Client: My target is the pyrroloquinoline quinone biosynthesis protein PqqD from Actinomycetes: MNTGHRVPRRVLGVRVRRVSGDLVIGIDTDALELTDVARLIYESADGRNRVADIVDIVAAAYDADPAEVSVDVREFLDDLAGRGVVEWAVEEPFR

The starting nanobody is: EVQLLESGGGEVQPGGSLRLSCAASGFTFSGKAMSWYRQAPGKQREWVSVITNGGSTEYAESVKGRFTISRDNAKNTLYLQMSSLRAEDTAVYYCAKTLVSYGGEVYGLAAWWGQGTLVTVKP

Backbone model:
């Protein structure tokens, strides 16, 4: 229930700036610098892509092993969610 | 939560040696390619070395033959043994999870960089 079917969505109101193609996200006193893979994962969290869809996008973009990408994407999205930068959209009946 | 804590930096004379450590938590360390990066004052962060989950290693040309990356999966720890240090190696060193393509290209997965560990090679 907790992986490929979940739909991540970027949290509204999070301060995001573009710097030379990278993203800098302000969180309290910290800033996240998202480059390469991290940026693509964040940008793909649009409230429509399932985690599995994001895995496919990343694996194709970087010509990388989908099994490793799947682990990376799930861990990164969970980390972003824990920091309030991404949230999980409700896809099925509430529990 | 993913946490990476670098240590082992310090001041050293040219030609000297240091060993950096990176304590990892919050993910399955043994399943990940891990890298060292460095950032000198006023410069962009640059990749230094990678070790895959299978133990294969690669190095930036500027450090080949002088630096050795290794890992201890039982301790969730990444290492960088630096020798024959030069003034140009002065930088803050960071560890990061990385993605390695089938073609061998290395892409960082770090969303945020910790404090790192400062290495200063004195003139």
């Amino acid at each position: 229930m907790n992986t490929g079917h979940r739909v991540p969505r970027r949290v509204l109101g999070v301060r995001v700036r573009r710097v030379s193609g990278d993203l800098v996200i302000g969180i309290d006193t910290d800033a996240l610098e998202l480059t390469d893979v991290a940026r693509l994962i964040y940008e793909s969290a649009d409230g429509r892509n399932r985690v599995a869809d994001i895995v496919d996008i990343v694996a194709a973009a970087y010509d990388a092993d989908p099994a490793e990408v799947s682990v990376d994407v799930r861990e990164f999205l969970d980390d972003l969610a824990g920091r309030g930068v991404v949230e999980w959209a409700v896809e099925e009946p509430f529990r | 939560e993913v946490q990476l804590l670098e240590s082992g930096g310090g001041e050293v004379q040219p030609g000297g040696s240091l060993r950096l450590s990176c304590a990892a938590s919050g993910f399955t360390f043994s399943g990940k390619a891990m890298s060292w990066y460095r950032q000198a004052p006023g410069k962009q962060r640059e990749w230094v070395s990678v070790i895959t989950n299978g133990g294969s290693t690669e190095y930036a040309e500027s450090v080949k033959g002088r630096f050795t990356i290794s890992r201890d999966n039982a301790k969730n720890t990444l290492y960088l043994q630096m020798s024959s240090l030069r003034a140009e190696d002065t930088a803050v060193y960071y560890c990061a999870k990385t993605l390695v393509s089938y073609g061998g290209e290395v892409y960082g997965l770090a969303a945020w960089w910790g404090q790192g560990t400062l290495v200063t090679v004195k003139p």

Where is the site?

Consultant: It is a largely acidic surface spanning target residues 33 to 41 and 62 to 83. Numbering runs sequentially along each chain, with no antibody scheme. All structures and outcomes here are computed predictions, not measurements.

Client: What does alanine 110 to glycine do in the binder's CDR3?

Consultant: The starting design has no reliable placement on the target, so Ala110 has no assignable contacts. The variant ranks lower. Its placement is also uncertain, leaving the result unexplained.

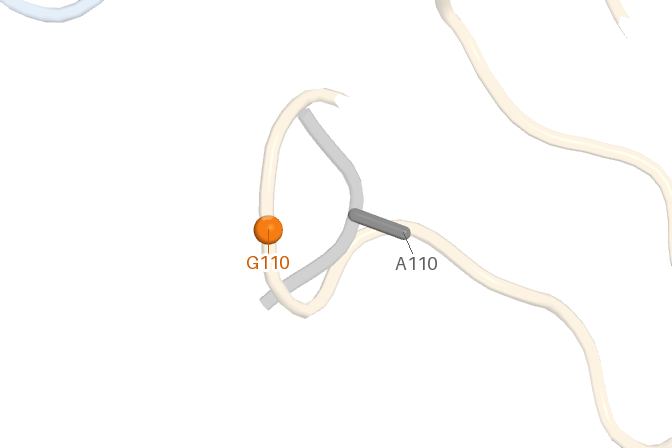
Alanine 110 to glycine is overlaid with the old residue gray and the new orange; target residues, blue elsewhere, are too distant to appear. The close-ups each come from a single predicted structure, whose polar contacts are dashed; a bond that most other predictions lack is treated as absent in the text.

Client: What about phenylalanine 27 to histidine in CDR1, with leucine 109 to arginine and tryptophan 112 to methionine in CDR3?

Consultant: Again there are no starting contacts to describe. Together these are expected to hurt. No dependable pose emerges to suggest why, and the start remains the parent sequence.

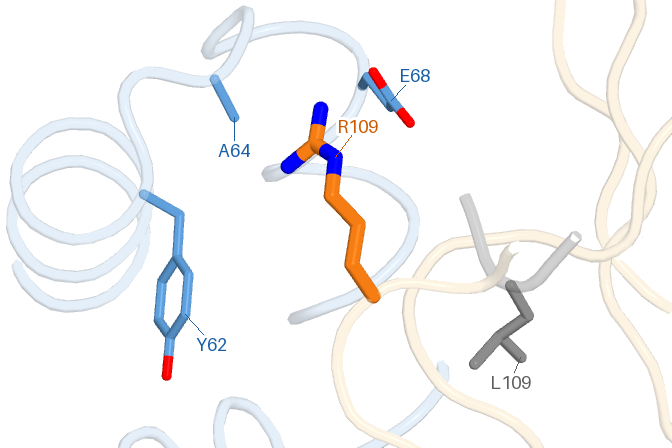
Leucine 109 to arginine is overlaid near target Tyr62, Ala64 and Glu68.

Client: And leucine 99 to valine, glycine 108 to proline and alanine 110 to glycine, all in CDR3?

Consultant: This is a far better predicted binder and becomes the parent sequence. Val99 rests against target Val37, Pro108 meets target Asp36, and Gly110 forms a backbone hydrogen bond with target Thr35. Rigid proline and flexible glycine may jointly shape the loop, but no substitution earns individual credit, and glycine alone ranks lower.

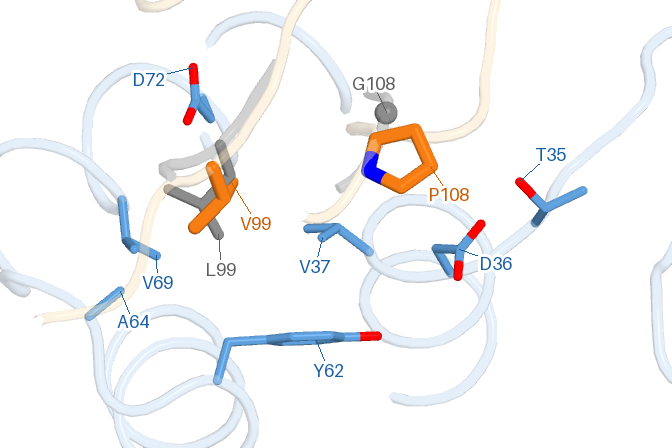
Leucine 99 to valine and glycine 108 to proline appear with target Thr35, Asp36 and Val37.

Client: Binder Ala111 in CDR3 lies against target Phe76. How does alanine 111 to valine fare?

Consultant: It is predicted to destabilize the complex. Valine only grazes target Leu32 and Glu33. Binder Lys32 loses contact with target Asp72, and binder Leu109 loses its backbone bond to target Val37, suggesting that the branched side chain displaces the loop.

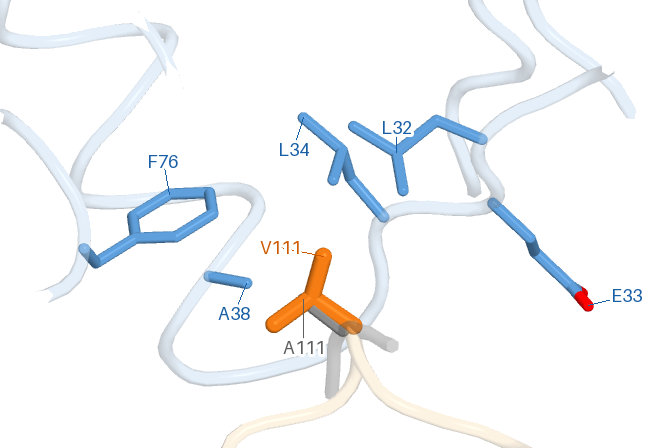
Alanine 111 to valine is shown with target Leu32, Glu33 and Phe76.

Client: Binder Phe27 just brushes target Glu75. What about phenylalanine 27 to proline?

Consultant: That ranks higher and is carried forward. Pro27 and binder Val2 both settle against Glu75, while binder Thr28 gains contact with target Val71. A compact, constrained residue may let CDR1 approach this helix.

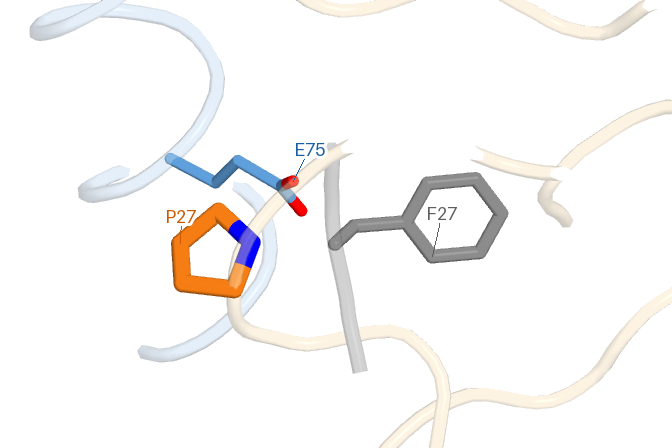
Phenylalanine 27 to proline appears beside target Glu75.

Client: And valine 99 to leucine, where the binder touches target Val37?

Consultant: The variant is less likely to bind, by the model. Leucine keeps that contact and reaches target Tyr62, Ala64 and Val69, but the backbone bond between binder Leu109 and target Val37 disappears. The extra bulk may cost more in backbone fit than it gains in packing.

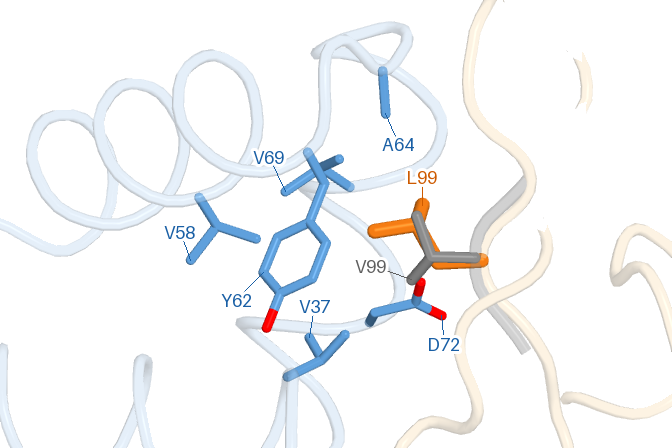
Valine 99 to leucine is shown among target Val37, Tyr62, Ala64 and Val69.

Client: Tyr102 in CDR3 lies along target Asp63, Ala64 and Asp65, sharing a backbone hydrogen bond with Asp63. What does tyrosine 102 to phenylalanine do?

Consultant: It is expected to hurt badly, and no reliable pose remains. Only a hydroxyl is removed, so this acidic loop may favor a neighbor with a polar tip.

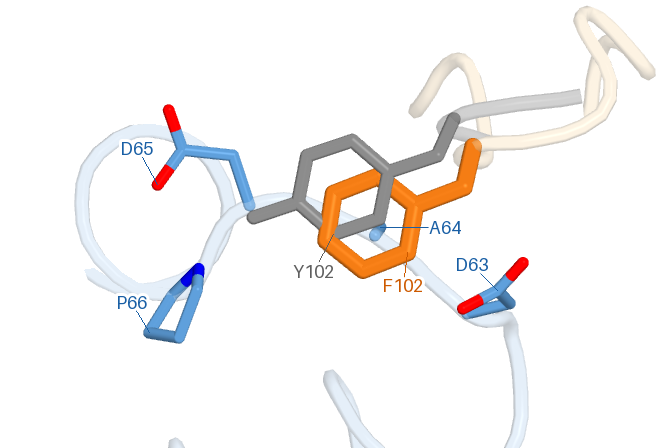
Tyrosine 102 to phenylalanine is overlaid beside target Asp63, Ala64 and Asp65.

Client: Suppose we combine serine 101 to glycine, glycine 110 to alanine and tryptophan 112 to tyrosine?

Consultant: Ser101 touches target Asp63, and Gly110 bonds to target Thr35. Trp112 covers target Glu75, Phe76 and Asp79, hydrogen bonding to the aspartate. The combination ranks far lower and cannot be placed with confidence. Three contact points change together, so the cause is unresolved.

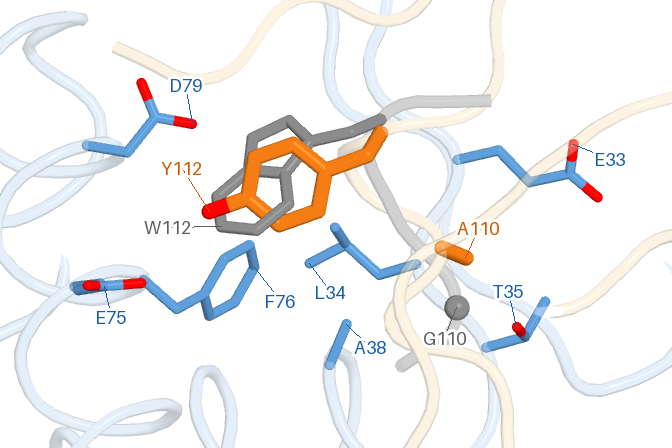
Tryptophan 112 to tyrosine and glycine 110 to alanine appear with target Thr35, Phe76 and Asp79.

Client: Back at the contact with target Val37, what about valine 99 to asparagine?

Consultant: That makes a far poorer predicted binder, with no settled pose. Asparagine is close to valine in size, but its amide probably pays a penalty for leaving water to face a hydrophobic patch.

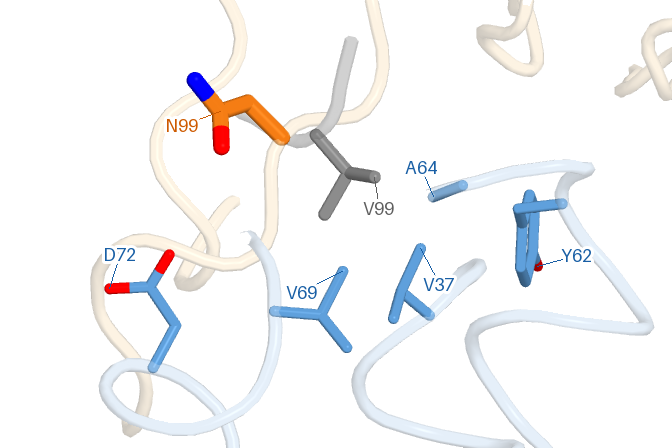
Valine 99 to asparagine is shown with target Val37, Tyr62 and Val69.

Client: How about tyrosine 102 to arginine, along the target loop from Asp63 to Asp65?

Consultant: The ranking is essentially unchanged, so the parent sequence keeps tyrosine. Arginine retains the backbone bond and adds a salt bridge to target Asp63, perhaps offsetting lost packing on Ala64 and Asp65. Like tyrosine, and unlike phenylalanine, it has a side chain that can donate hydrogen bonds.

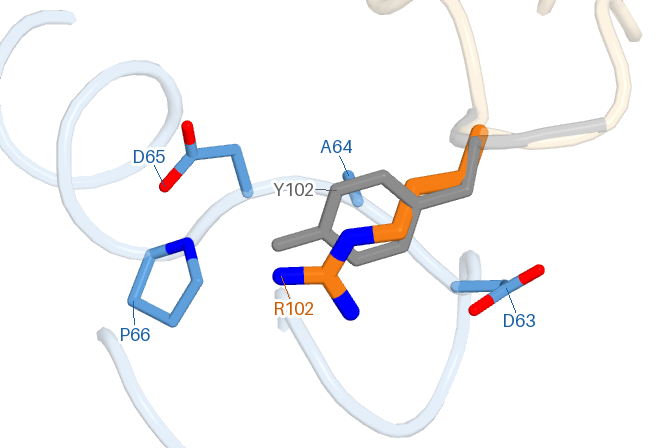
Tyrosine 102 to arginine appears beside target Asp63, Ala64 and Asp65.

Client: What of valine 100 to glutamate, leucine 109 to valine and glycine 110 to glutamine?

Consultant: Val100 skims target Ala64, Leu109 pairs with the backbone of target Val37 and Ala38, and Gly110 with that of target Thr35. The set is predicted to destabilize the complex greatly. Those backbone bonds vanish, while binder Ala111 gains one with target Glu33. The loop seems to shift, though no single substitution can be blamed.

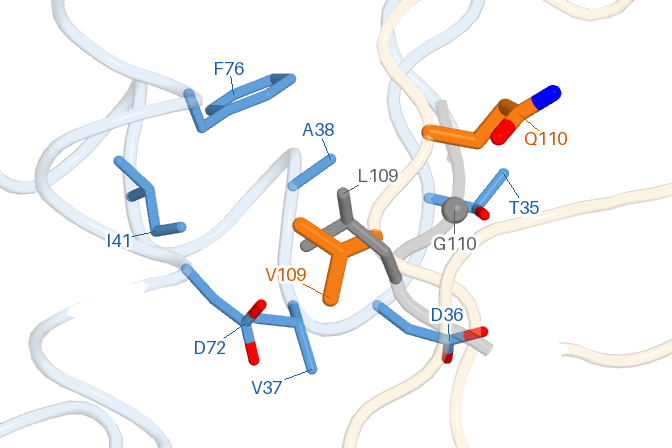
Leucine 109 to valine and glycine 110 to glutamine appear with target Thr35, Val37, Ala38 and Phe76.

Client: And serine 101 to phenylalanine, where the binder meets target Asp63?

Consultant: By the model, binding becomes much less likely, and the pose is uncertain. A large nonpolar ring may not fit where serine sits against the target loop.

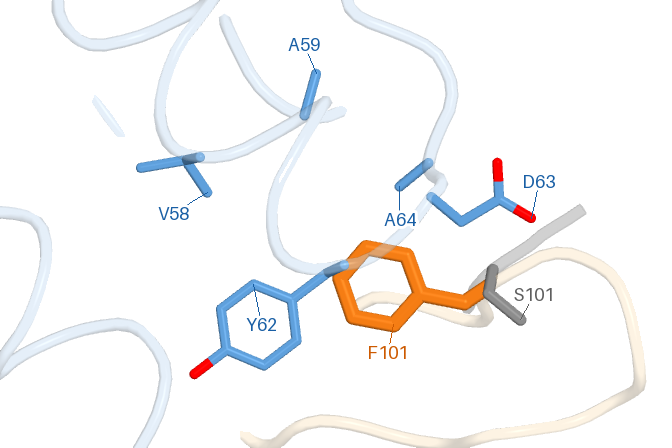
Serine 101 to phenylalanine is overlaid near target Tyr62, Asp63 and Ala64.

Client: Binder Pro27 rests on target Glu75. What happens with proline 27 to glutamate?

Consultant: The variant ranks far lower. Glu27 makes no lasting contact, and binder Thr28 loses both its packing on target Val71 and its hydrogen bond to target Glu75. Repulsion from the acidic helix is plausible, as is the loss of proline's rigidity.

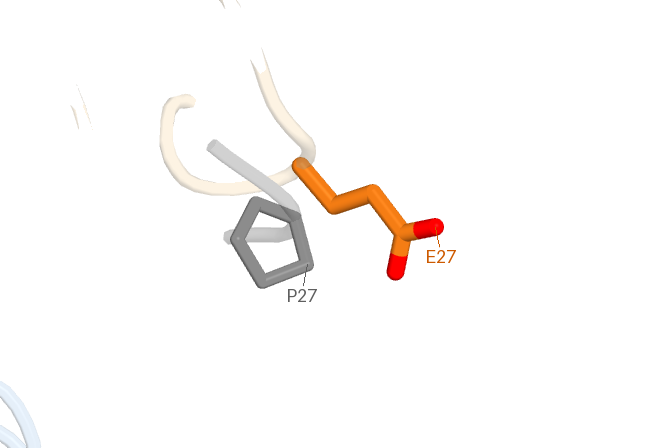
Proline 27 to glutamate is overlaid with no target residue close enough to draw.

Client: What about valine 99 to tryptophan, facing target Val37?

Consultant: It is expected to hurt severely, leaving no trustworthy pose. Taken with leucine and asparagine, this suggests a space suited to a side chain that is both small and nonpolar.

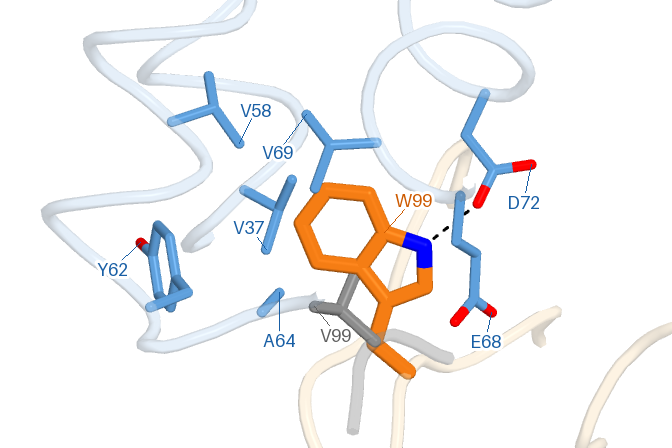
Valine 99 to tryptophan is shown among target Val37, Tyr62, Ala64 and Val69.

Client: And glycine 110 to tyrosine, at the backbone bond with target Thr35?

Consultant: A far poorer predicted binder results. Tyr110 gives up that bond and leans on target Phe76, which binder Ala111 no longer contacts. Binder Leu109 also loses its bond to target Val37. Close backbone pairing probably leaves little room for a side chain here.

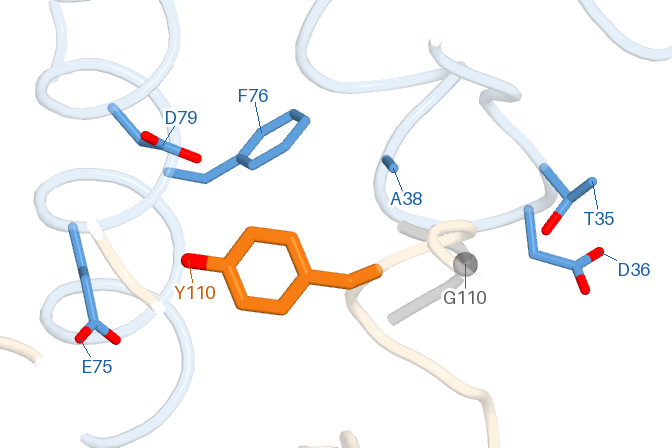
Glycine 110 to tyrosine appears with target Thr35, Ala38 and Phe76.

Client: How do lysine 97 to tyrosine, serine 101 to tyrosine and tryptophan 112 to valine fare together?

Consultant: In CDR3, Lys97 forms a salt bridge with target Glu75, Ser101 touches target Asp63, and Trp112 spans target Glu75, Phe76 and Asp79. This variant ranks far lower and has no clear placement. Lost charge pairing, crowding and reduced packing could each contribute.

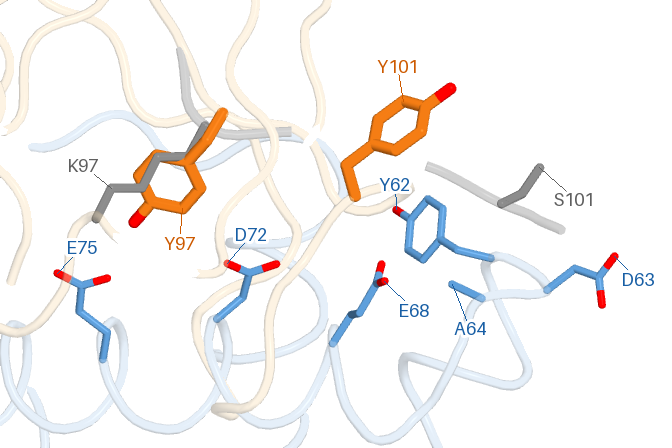
Serine 101 to tyrosine and lysine 97 to tyrosine are overlaid near target Asp63, Asp72 and Glu75.

Client: Binder Pro108 sits against target Asp36. What does proline 108 to glycine do?

Consultant: It is predicted to destabilize the complex sharply, and the pose becomes unreliable. This reversal isolates proline's contribution: its ring likely supplies packing while holding the next two binder residues in position for backbone bonding.

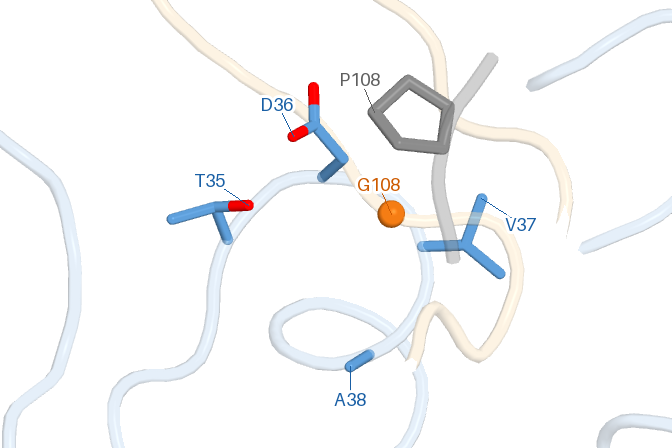
Proline 108 to glycine is overlaid beside target Thr35, Asp36 and Val37.

Client: What about glycine 103 to arginine, tyrosine 107 to leucine and glycine 110 to threonine in CDR3?

Consultant: Gly103 grazes target Asp63, Tyr107 lies against target Tyr62, and Gly110 bonds to target Thr35. The model finds this variant much less likely to bind and gives no firm pose. That fits a need for glycine at 110, but the other substitutions may also matter.

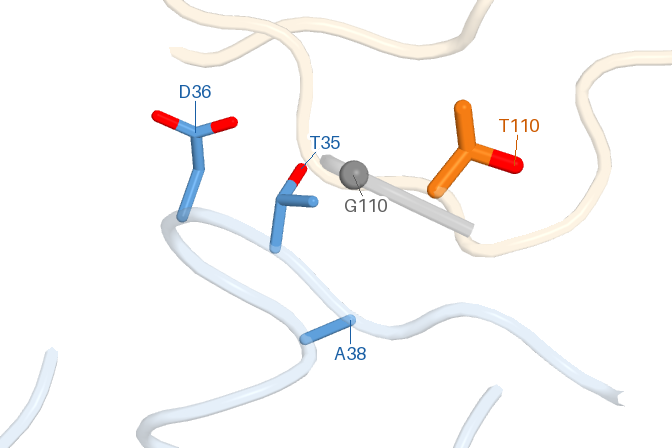
Glycine 110 to threonine is overlaid near target Thr35, Asp36 and Ala38.

Client: Phe29 in CDR1 has no consistent target contact. How does phenylalanine 29 to valine fare?

Consultant: It is expected to help and joins the parent sequence. Val29 makes no consistent contact either. Binder Asn53 gains packing on target Glu68, while binder Val2 and Thr28 lose contacts with the same helix. An indirect adjustment of the loops is possible, but the contacts do not explain the gain.

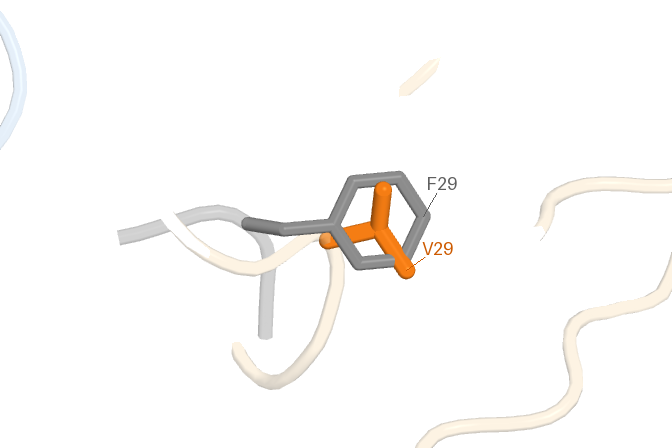
Phenylalanine 29 to valine is shown with no target residue close enough to draw.

Client: Which design ranks highest overall?

Consultant: The one carrying Pro27, Val29, Val99, Pro108 and Gly110 ranks far above the start and has a confidently predicted interface: EVQLLESGGGEVQPGGSLRLSCAASGPTVSGKAMSWYRQAPGKQREWVSVITNGGSTEYAESVKGRFTISRDNAKNTLYLQMSSLRAEDTAVYYCAKTVVSYGGEVYPLGAWWGQGTLVTVKP

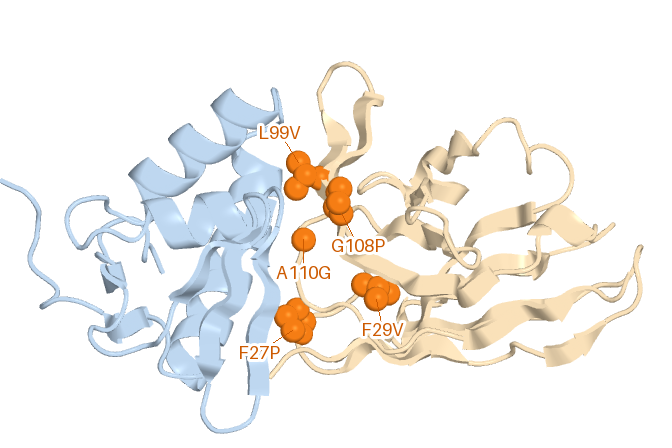
The whole complex shows the target in pale blue and the binder in pale orange, with side chains that differ from the start as orange spheres.

Client: So what does this target want from a binder?

Consultant: The predictions favor a CDR3 whose backbone pairs with target Thr35, Val37 and Ala38, using binder Leu109 and Gly110 preceded by a rigid Pro108. They favor small binder side chains nearby: nonpolar Val99 on target Val37, Ala111 on target Phe76, and Ser101 by target Asp63. At binder position 102, tyrosine or arginine suits the acidic loop, and at 27, proline suits the helix.

In the modelled complex, binder Tyr107 meets target Tyr62, binder Trp112 meets target Phe76 and Asp79, and binder Lys32 and Lys97 pair with target Glu75 and Asp72, respectively, though no variant isolates these roles.

The predictions argue against extra bulk at binder positions 99, 101, 110 and 111, asparagine at 99, phenylalanine at 102, glycine at 108 and glutamate at 27. Added packing is not expected to help when it costs the backbone pairing.